# A minibinder against a chemoreceptor zinc-binding domain

The target was a chemoreceptor zinc-binding domain-containing protein from Rhodobacterales, possibly just one domain of it. Its site was mostly helical, combining an acid-rich stretch near the N-terminus with a partly nonpolar stretch near the C-terminus.

Target sequence: MPHADQDWSLLDELELARSALDRWQSLHLEMALRLRRGQRSGLKLLPREDESQCRMGRCLAELRRRHPGDPWVAELCQLHEDFHAFAHATQRMIAAGEAEAALAALTGLEFEGRRGALTERICALIARAA

Starting 63-residue binder: LRKIVEWLIRVARRNPRSAISAAGYIVRQFKGRRARRLKRQIRKALSRFSPEDLARLERELRR

The predicted pose of the binder on its target:
């Protein structure tokens, strides 16, 4: 991507949103563990990770507008949409009281694989921008 | 490579753990002499990290 200097503020925001996934995981893991122990307090408080996912989506939408037809950007957008659906499904498991399913989702290879794919694609964009 | 290092410094001010992870992924995009030079620049730029974070950084850069 030539002239990636214009994109560096977007890339900063995108990394901030991506790094928040660790905090998102930790918070939902804590909620799922409380649910397994029968502790219902705090289960109605949704973490601000919905805001982080919205921020990532806004950054990616702007990146796509700046680089229309870039299949690499489109793939990153798809990975984000897939992660968003996974995140909502996990939140629904917690809301439904399905503690073991939520724990499996949060500690499983699927979560790690999805986070890793996002991280790799974002970092590859950073390397290409240099 | 300077822009990559400057970006990592900005990330590190907000979240050292995220900067360490990103450094590992970015370095793997380069090979040979360029990768070694980038690793040196990252080590220098993030040298004021805590001992725990420095150990974590070294693990990531050696992968």
């Amino acid at each position: 991507m030539p002239h990636a200097d214009q994109d560096w503020s977007l890339l900063d925001e995108l990394e901030l949103a991506r790094s928040a996934l660790d905090r998102w995981q930790s918070l939902h893991l804590e909620m799922a563990l409380r649910l397994r122990r029968g502790q219902r307090s705090g289960l109605k408080l949704l973490p601000r990770e919905d805001e982080s996912q919205c921020r990532m989506g806004r950054c990616l939408a702007e990146l796509r507008r700046r680089h229309p037809g870039d299949p690499w950007v489109a793939e990153l957008c798809q990975l984000h949409e897939d992660f968003h659906a996974f995140a909502h499904a996990t939140q629904r498991m917690i809301a439904a009281g399905e503690a073991e399913a939520a724990l499996a989702a949060l500690t499983g290879l699927e979560f790690e694989g999805r986070r890793g794919a996002l991280t790799e694609r974002i970092c590859a964009l950073i390397a290409r921008a240099a | 490579l300077r822009k990559i290092v400057e970006w990592l410094i900005r990330v590190a001010r907000r979240n050292p753990r995220s900067a360490i992870s990103a450094a590992g992924y970015i370095v793997r995009q380069f090979k040979g002499r360029r990768a070694r030079r980038l690793k040196r620049q990252i080590r220098k730029a993030l040298s004021r990290f805590s001992p725990e974070d420095l150990a974590r950084l070294e693990r990531e850069l050696r992968r």

Every structure and binding outcome here was computed from models, and none was measured. Each candidate carried binder mutations made on the parent sequence, meaning the best design up to that point.

## The first two helices and their loops

The first candidate had glutamate in place of Asn15, which grazed target Ser19, and tyrosine in place of Phe30, which rested on target Ala127. The predicted consequence for complex formation was a loss. No reliable pose emerged, and neither loop mutation could be blamed individually.

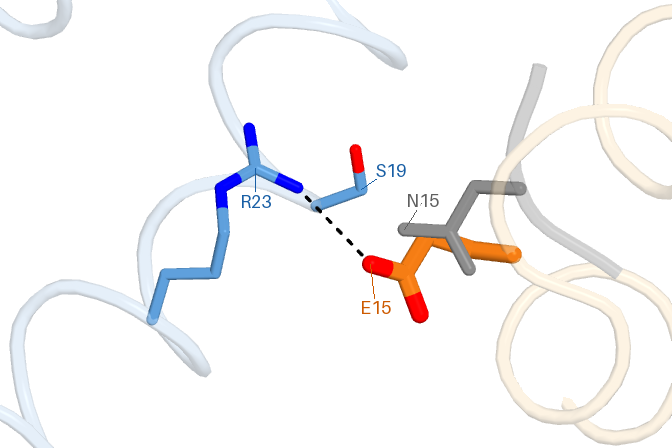
Glutamate in place of Asn15 near target Ser19 and Arg23, with the old side chain gray, the new one orange and target residues blue. Dashes in these pictures mark polar contacts in a single prediction; some don't hold up in repeat predictions, and the text doesn't count them.

Serine in place of Tyr25 removed a helix 2 ring that lay against target Thr119, Glu120 and Cys123. The computed verdict on binding was neutral. Serine kept only the cysteine contact, suggesting that the ring added little net benefit.

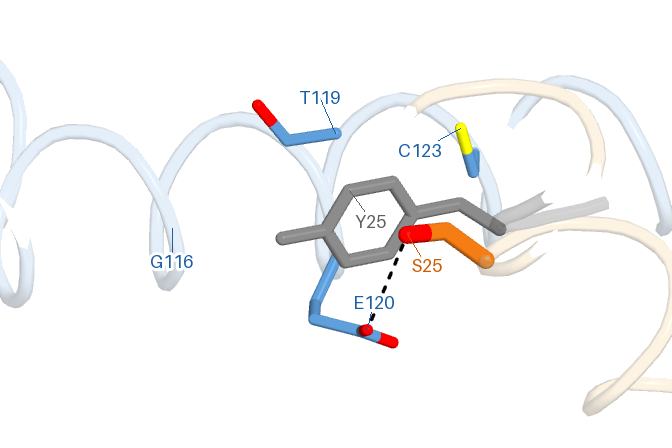
Serine in place of Tyr25, with target Thr119, Glu120 and Cys123.

Next came glutamate in place of Ile4, a helix 1 residue touching target Ala130. This binder was predicted to engage the target less tightly than the parent sequence. Its placement was uncertain, but a charged group probably suited this nonpolar contact poorly.

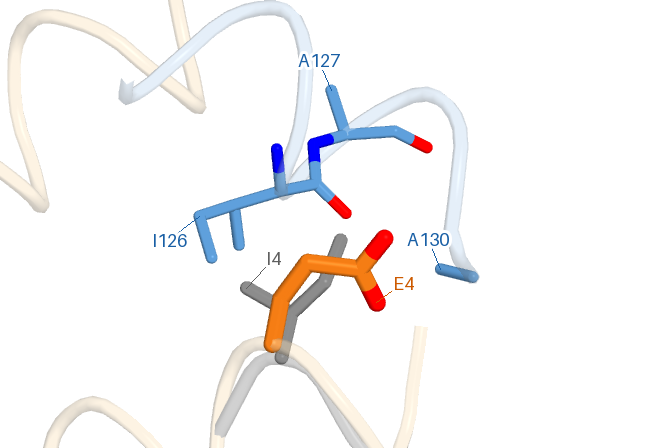
Glutamate in place of Ile4, laid onto the earlier design's pose, with target Ile126, Ala127 and Ala130.

Another candidate combined asparagine in place of Trp7 with valine in place of Ile26. The tryptophan had nestled against target Trp8, Glu15 and Ile126 and hydrogen-bonded to target Asp12, while the isoleucine met target Cys123 and Ile126. In the model, the binder held the target less firmly. There was no dependable pose, though shrinking either side chain could have cost hydrophobic packing.

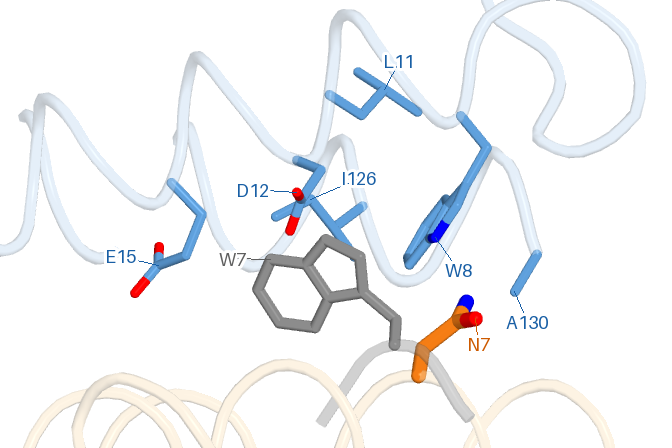
Asparagine in place of Trp7, with target Trp8, Asp12, Glu15 and Ile126.

Phenylalanine in place of Tyr25 took the hydroxyl off the ring beside target Thr119, Glu120 and Cys123. Swapped into the parent sequence, it left predicted binding about the same. The new contacts could not be assigned with confidence, but the hydroxyl appeared dispensable.

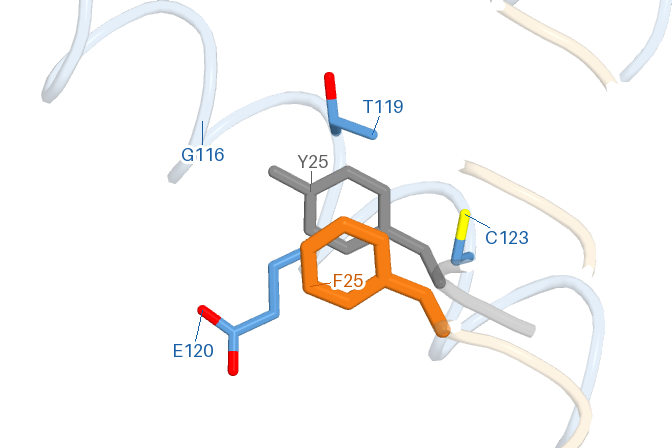
Phenylalanine in place of Tyr25, with target Thr119, Glu120 and Cys123.

Tryptophan in place of Ile26 enlarged the side chain facing target Cys123 and Ile126. For complex formation, the modelled result was a loss. The geometry was unresolved, although an indole may simply have been too bulky where the helices met.

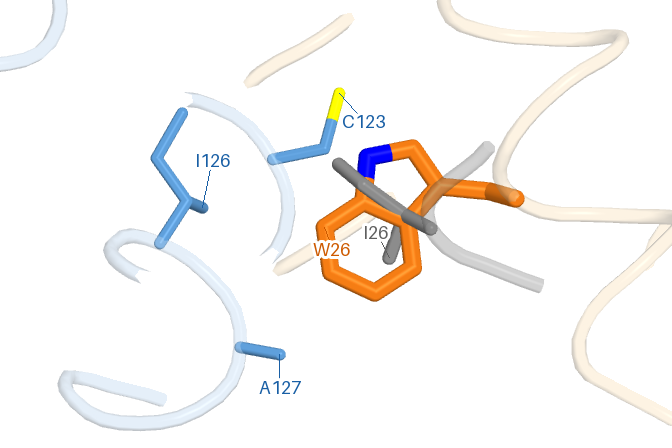
Tryptophan in place of Ile26, with target Cys123, Ile126 and Ala127.

## The polar rim

Lysine in place of Ser18 replaced a hydrogen-bond partner of target Glu15 and Arg18. The binding prediction came out neutral. Lysine formed a salt bridge with target Asp22 but also sat near the positive target Arg18, so repulsion and the lost hydrogen bonds may have offset the attraction.

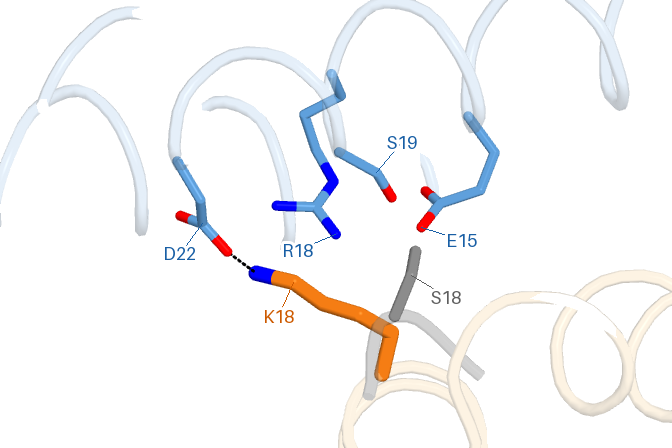
Lysine in place of Ser18, with target Glu15, Arg18 and Asp22.

Glutamate in place of Arg14 reversed the charge of a residue leaning on target Leu16. The resulting binder was expected to engage about as tightly as the parent sequence. Glutamate touched the same leucine, so that contact probably relied on the side chain's carbons more than its charge.

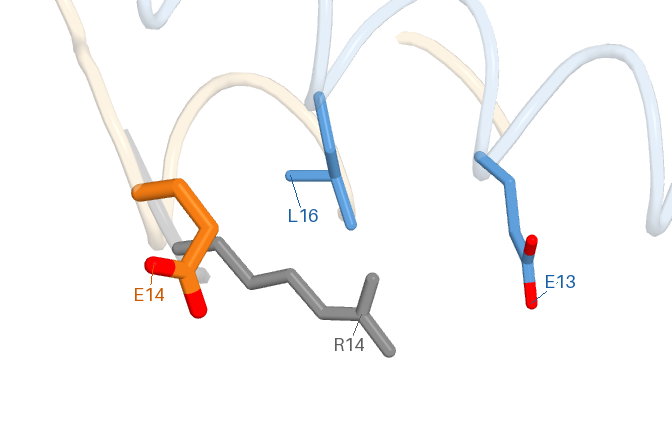
Glutamate in place of Arg14, with target Glu13 and Leu16.

Arginine in place of Gln29 altered a helix 2 residue lying over target Ala124 and Ala127. With it, the modelled binder held the target more firmly. Arginine kept both contacts and added a salt bridge to target Glu120, the likely source of the gain. Elsewhere, binder Arg10 settled against its salt-bridge partner, target Asp12. This candidate became the parent sequence.

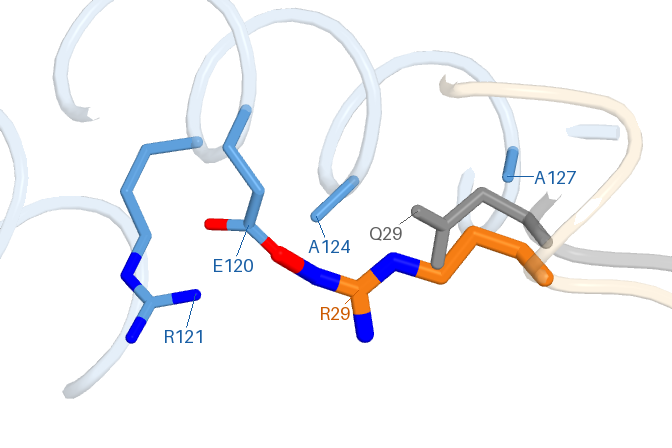
Arginine in place of Gln29, with target Glu120, Arg121, Ala124 and Ala127.

Glutamine in place of Tyr25 put a flexible amide where the ring had met target Thr119, Glu120 and Cys123. The swap did not appreciably alter computed binding. Glutamine retained the threonine and cysteine contacts, again suggesting that a ring was optional, and the parent sequence kept its tyrosine.

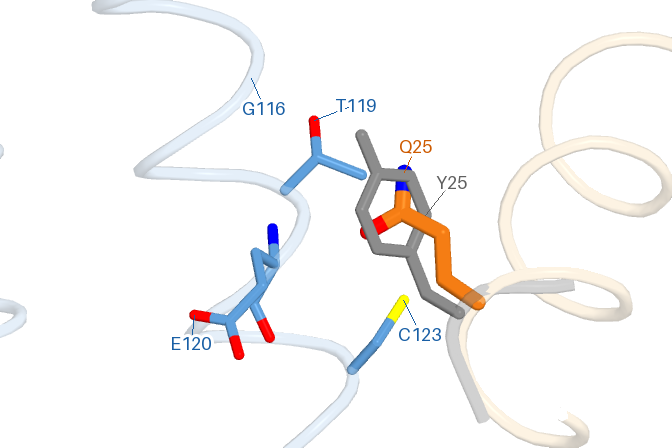
Glutamine in place of Tyr25, with target Thr119, Glu120 and Cys123.

## The central helix faces and their edges

One candidate paired tyrosine in place of Ala22, which only brushed target Cys123, with glycine in place of Ile26, which packed against target Cys123 and Ile126. The predicted effect on complex formation was a large loss. No trustworthy pose was found. Glycine could have removed packing and loosened the helix, or tyrosine could have crowded the interface.

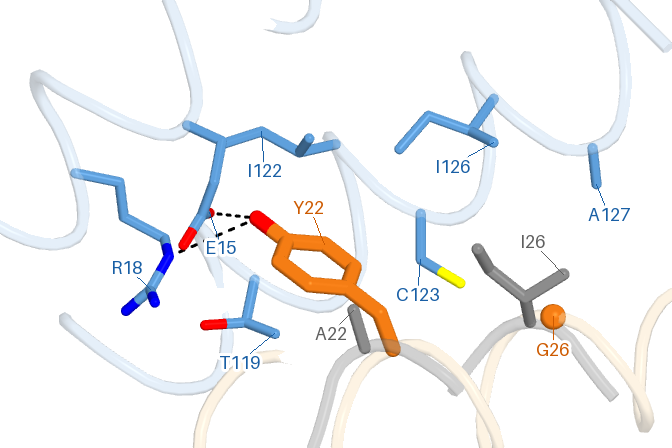
Tyrosine in place of Ala22 and glycine in place of Ile26, with target Glu15, Arg18, Cys123 and Ile126.

Threonine in place of Arg10 came with glycine in place of Ala22. The arginine had packed and formed a salt bridge with target Asp12, while the alanine just reached target Cys123. The modelled verdict was unfavorable. Without a clear pose, both the missing charge pair and a less stable helix remained plausible causes.

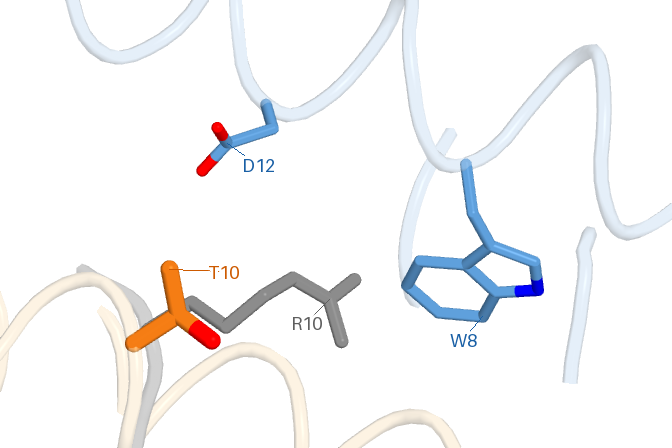
Threonine in place of Arg10, with target Trp8 and Asp12.

Tyrosine in place of Trp7 was tried alongside leucine in place of Phe30. The indole had contacted target Trp8, Asp12, Glu15 and Ile126, and the phenyl ring target Ala127. This binder was predicted to engage far less tightly than the parent sequence. Its arrangement was uncertain, but either smaller side chain might have left nonpolar surface uncovered.

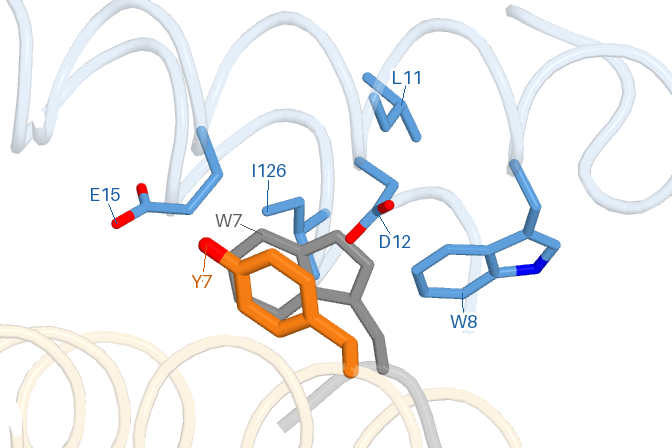
Tyrosine in place of Trp7, with target Trp8, Asp12, Glu15 and Ile126.

Valine in place of Ile4, which touched target Ala130, accompanied methionine in place of Ala22, which skimmed target Cys123. With both, the binder held the target more firmly in the model. Valine contacted target Ile126 and Ala130, and methionine reached target Glu15 and Cys123. Spanning both stretches of the site may have helped, although neither mutation was tested alone. Both were carried forward.

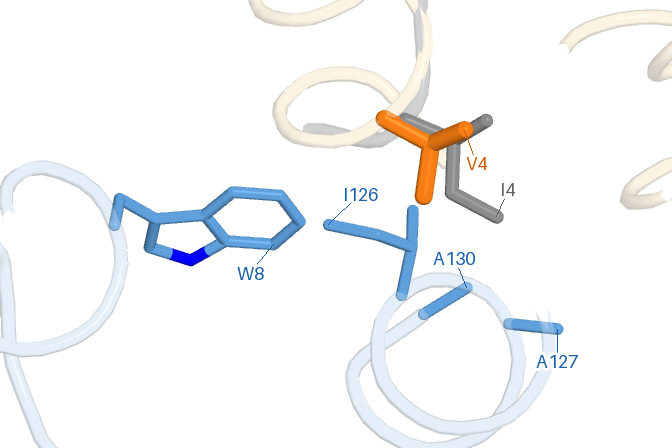
Valine in place of Ile4, with target Trp8, Ile126 and Ala130.

The next candidate had tyrosine in place of both Val4 and Trp7. The valine had met target Ile126 and Ala130, and the tryptophan target Trp8, Asp12, Glu15 and Ile126. Introduced into the parent sequence, the pair severely impaired predicted binding. No convincing pose resulted. Losing the indole was a recurring suspect, but a ring at binder position 4 might also have clashed.

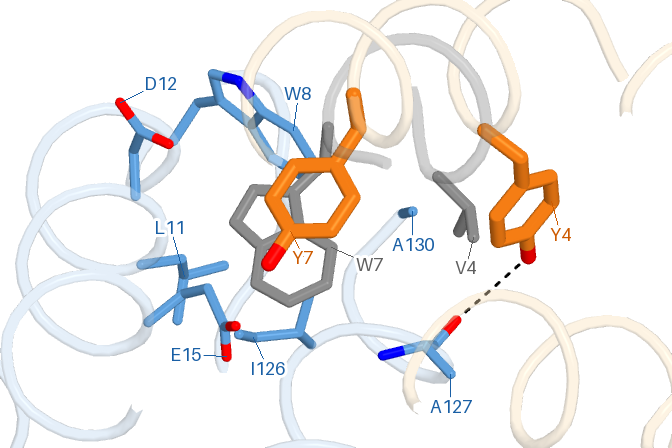
Tyrosine in place of both Val4 and Trp7, with target Trp8, Asp12, Ile126 and Ala130.

Arginine in place of Lys3 changed a residue that formed a salt bridge with target Asp5 and lay against target Trp8. It made essentially no difference to computed complex formation. Arginine preserved both interactions, so either long, positive side chain seemed adequate. The lysine stayed.

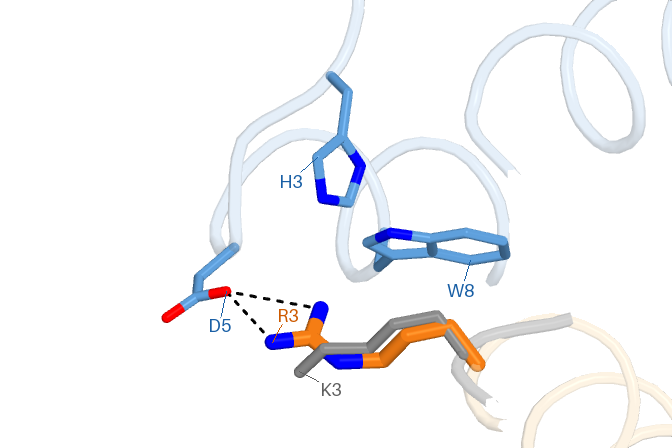
Arginine in place of Lys3, with target His3, Asp5 and Trp8.

Phenylalanine in place of Tyr25, beside target Thr119, Glu120 and Cys123, was then combined with leucine in place of Gln41, a helix 3 residue without a consistent target contact. The predicted verdict was favorable. Phenylalanine kept the tyrosine's partners, and leucine found no lasting partner on the target. Binder Trp7 additionally reached target Ile122, while binder Met22 reached target Arg18 and Thr119. Since phenylalanine alone had been neutral earlier, the gain might have reflected the changed surroundings or an indirect effect of leucine. Both mutations entered the parent sequence.

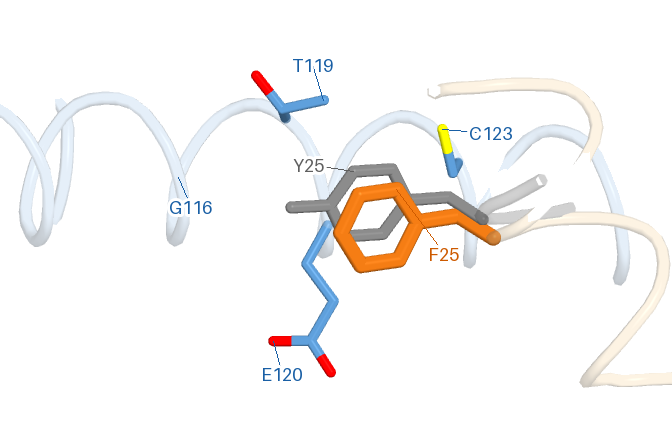
Phenylalanine in place of Tyr25, with target Thr119, Glu120 and Cys123.

Glutamine in place of Phe25 removed the ring covering target Thr119, Glu120 and Cys123. This binder was predicted to engage the target far more tightly than the parent sequence, and the mutation was kept. Glutamine touched only the cysteine, while binder Trp7 gained a hydrogen bond to the backbone of target Leu11. The local contacts did not explain so large a gain. Glutamine had merely matched tyrosine before Val4, Met22 and Leu41 joined the binder, so perhaps it let this particular combination seat better.

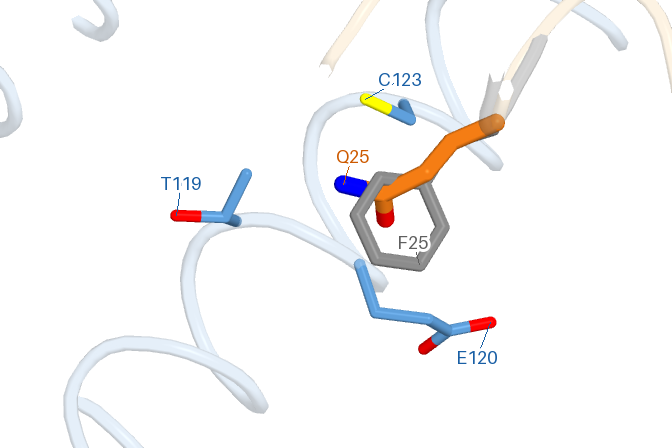
Glutamine in place of Phe25, with target Thr119, Glu120 and Cys123.

## The interface as a whole

The best design carried Val4, Met22, Gln25, Arg29 and Leu41, and its predicted binding was far better than that of the starting binder.

Final sequence: LRKVVEWLIRVARRNPRSAISMAGQIVRRFKGRRARRLKRLIRKALSRFSPEDLARLERELRR

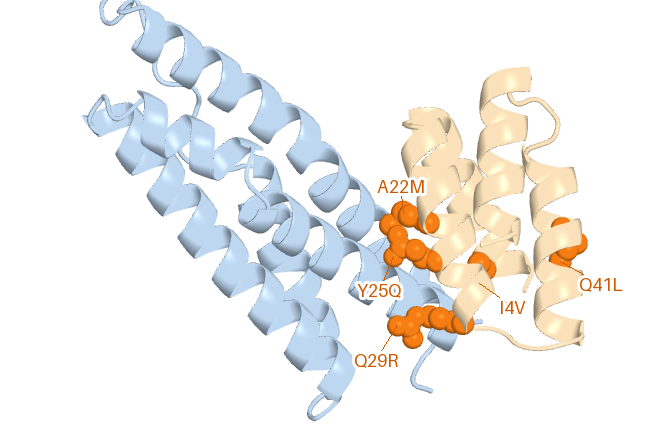
The whole final complex, with the target pale blue, the binder pale orange and side chains that differ from the start as orange spheres.

The predictions favored a hydrophobic center spanning both stretches of the site. Binder Trp7 lay among target Trp8, Leu11, Asp12, Glu15, Ile122 and Ile126, offering both packing and hydrogen bonding, and the flexible binder Met22 linked target Glu15 and Arg18 with Thr119 and Cys123. Branched aliphatic residues at binder positions 4 and 26, together with binder Phe30, covered the patch around target Ile126, Ala127 and Ala130.

Around that center, the favored design placed long, positive side chains at binder positions 3, 10 and 29, opposite target Asp5, Asp12 and Glu120, although the arginine at 29 also sat near the like-charged target Arg121. Binder positions 14 and 18 tolerated the charge changes tried. Position 25 needed no ring, and glutamine was preferred there only in the later background.

The predictions argued against glutamate at binder position 4 and tryptophan at 26. They also disfavored every candidate that replaced binder Trp7, Arg10 or Phe30, or put glycine into helix 2, but those mutations always came with a second one, so their individual costs remained uncertain.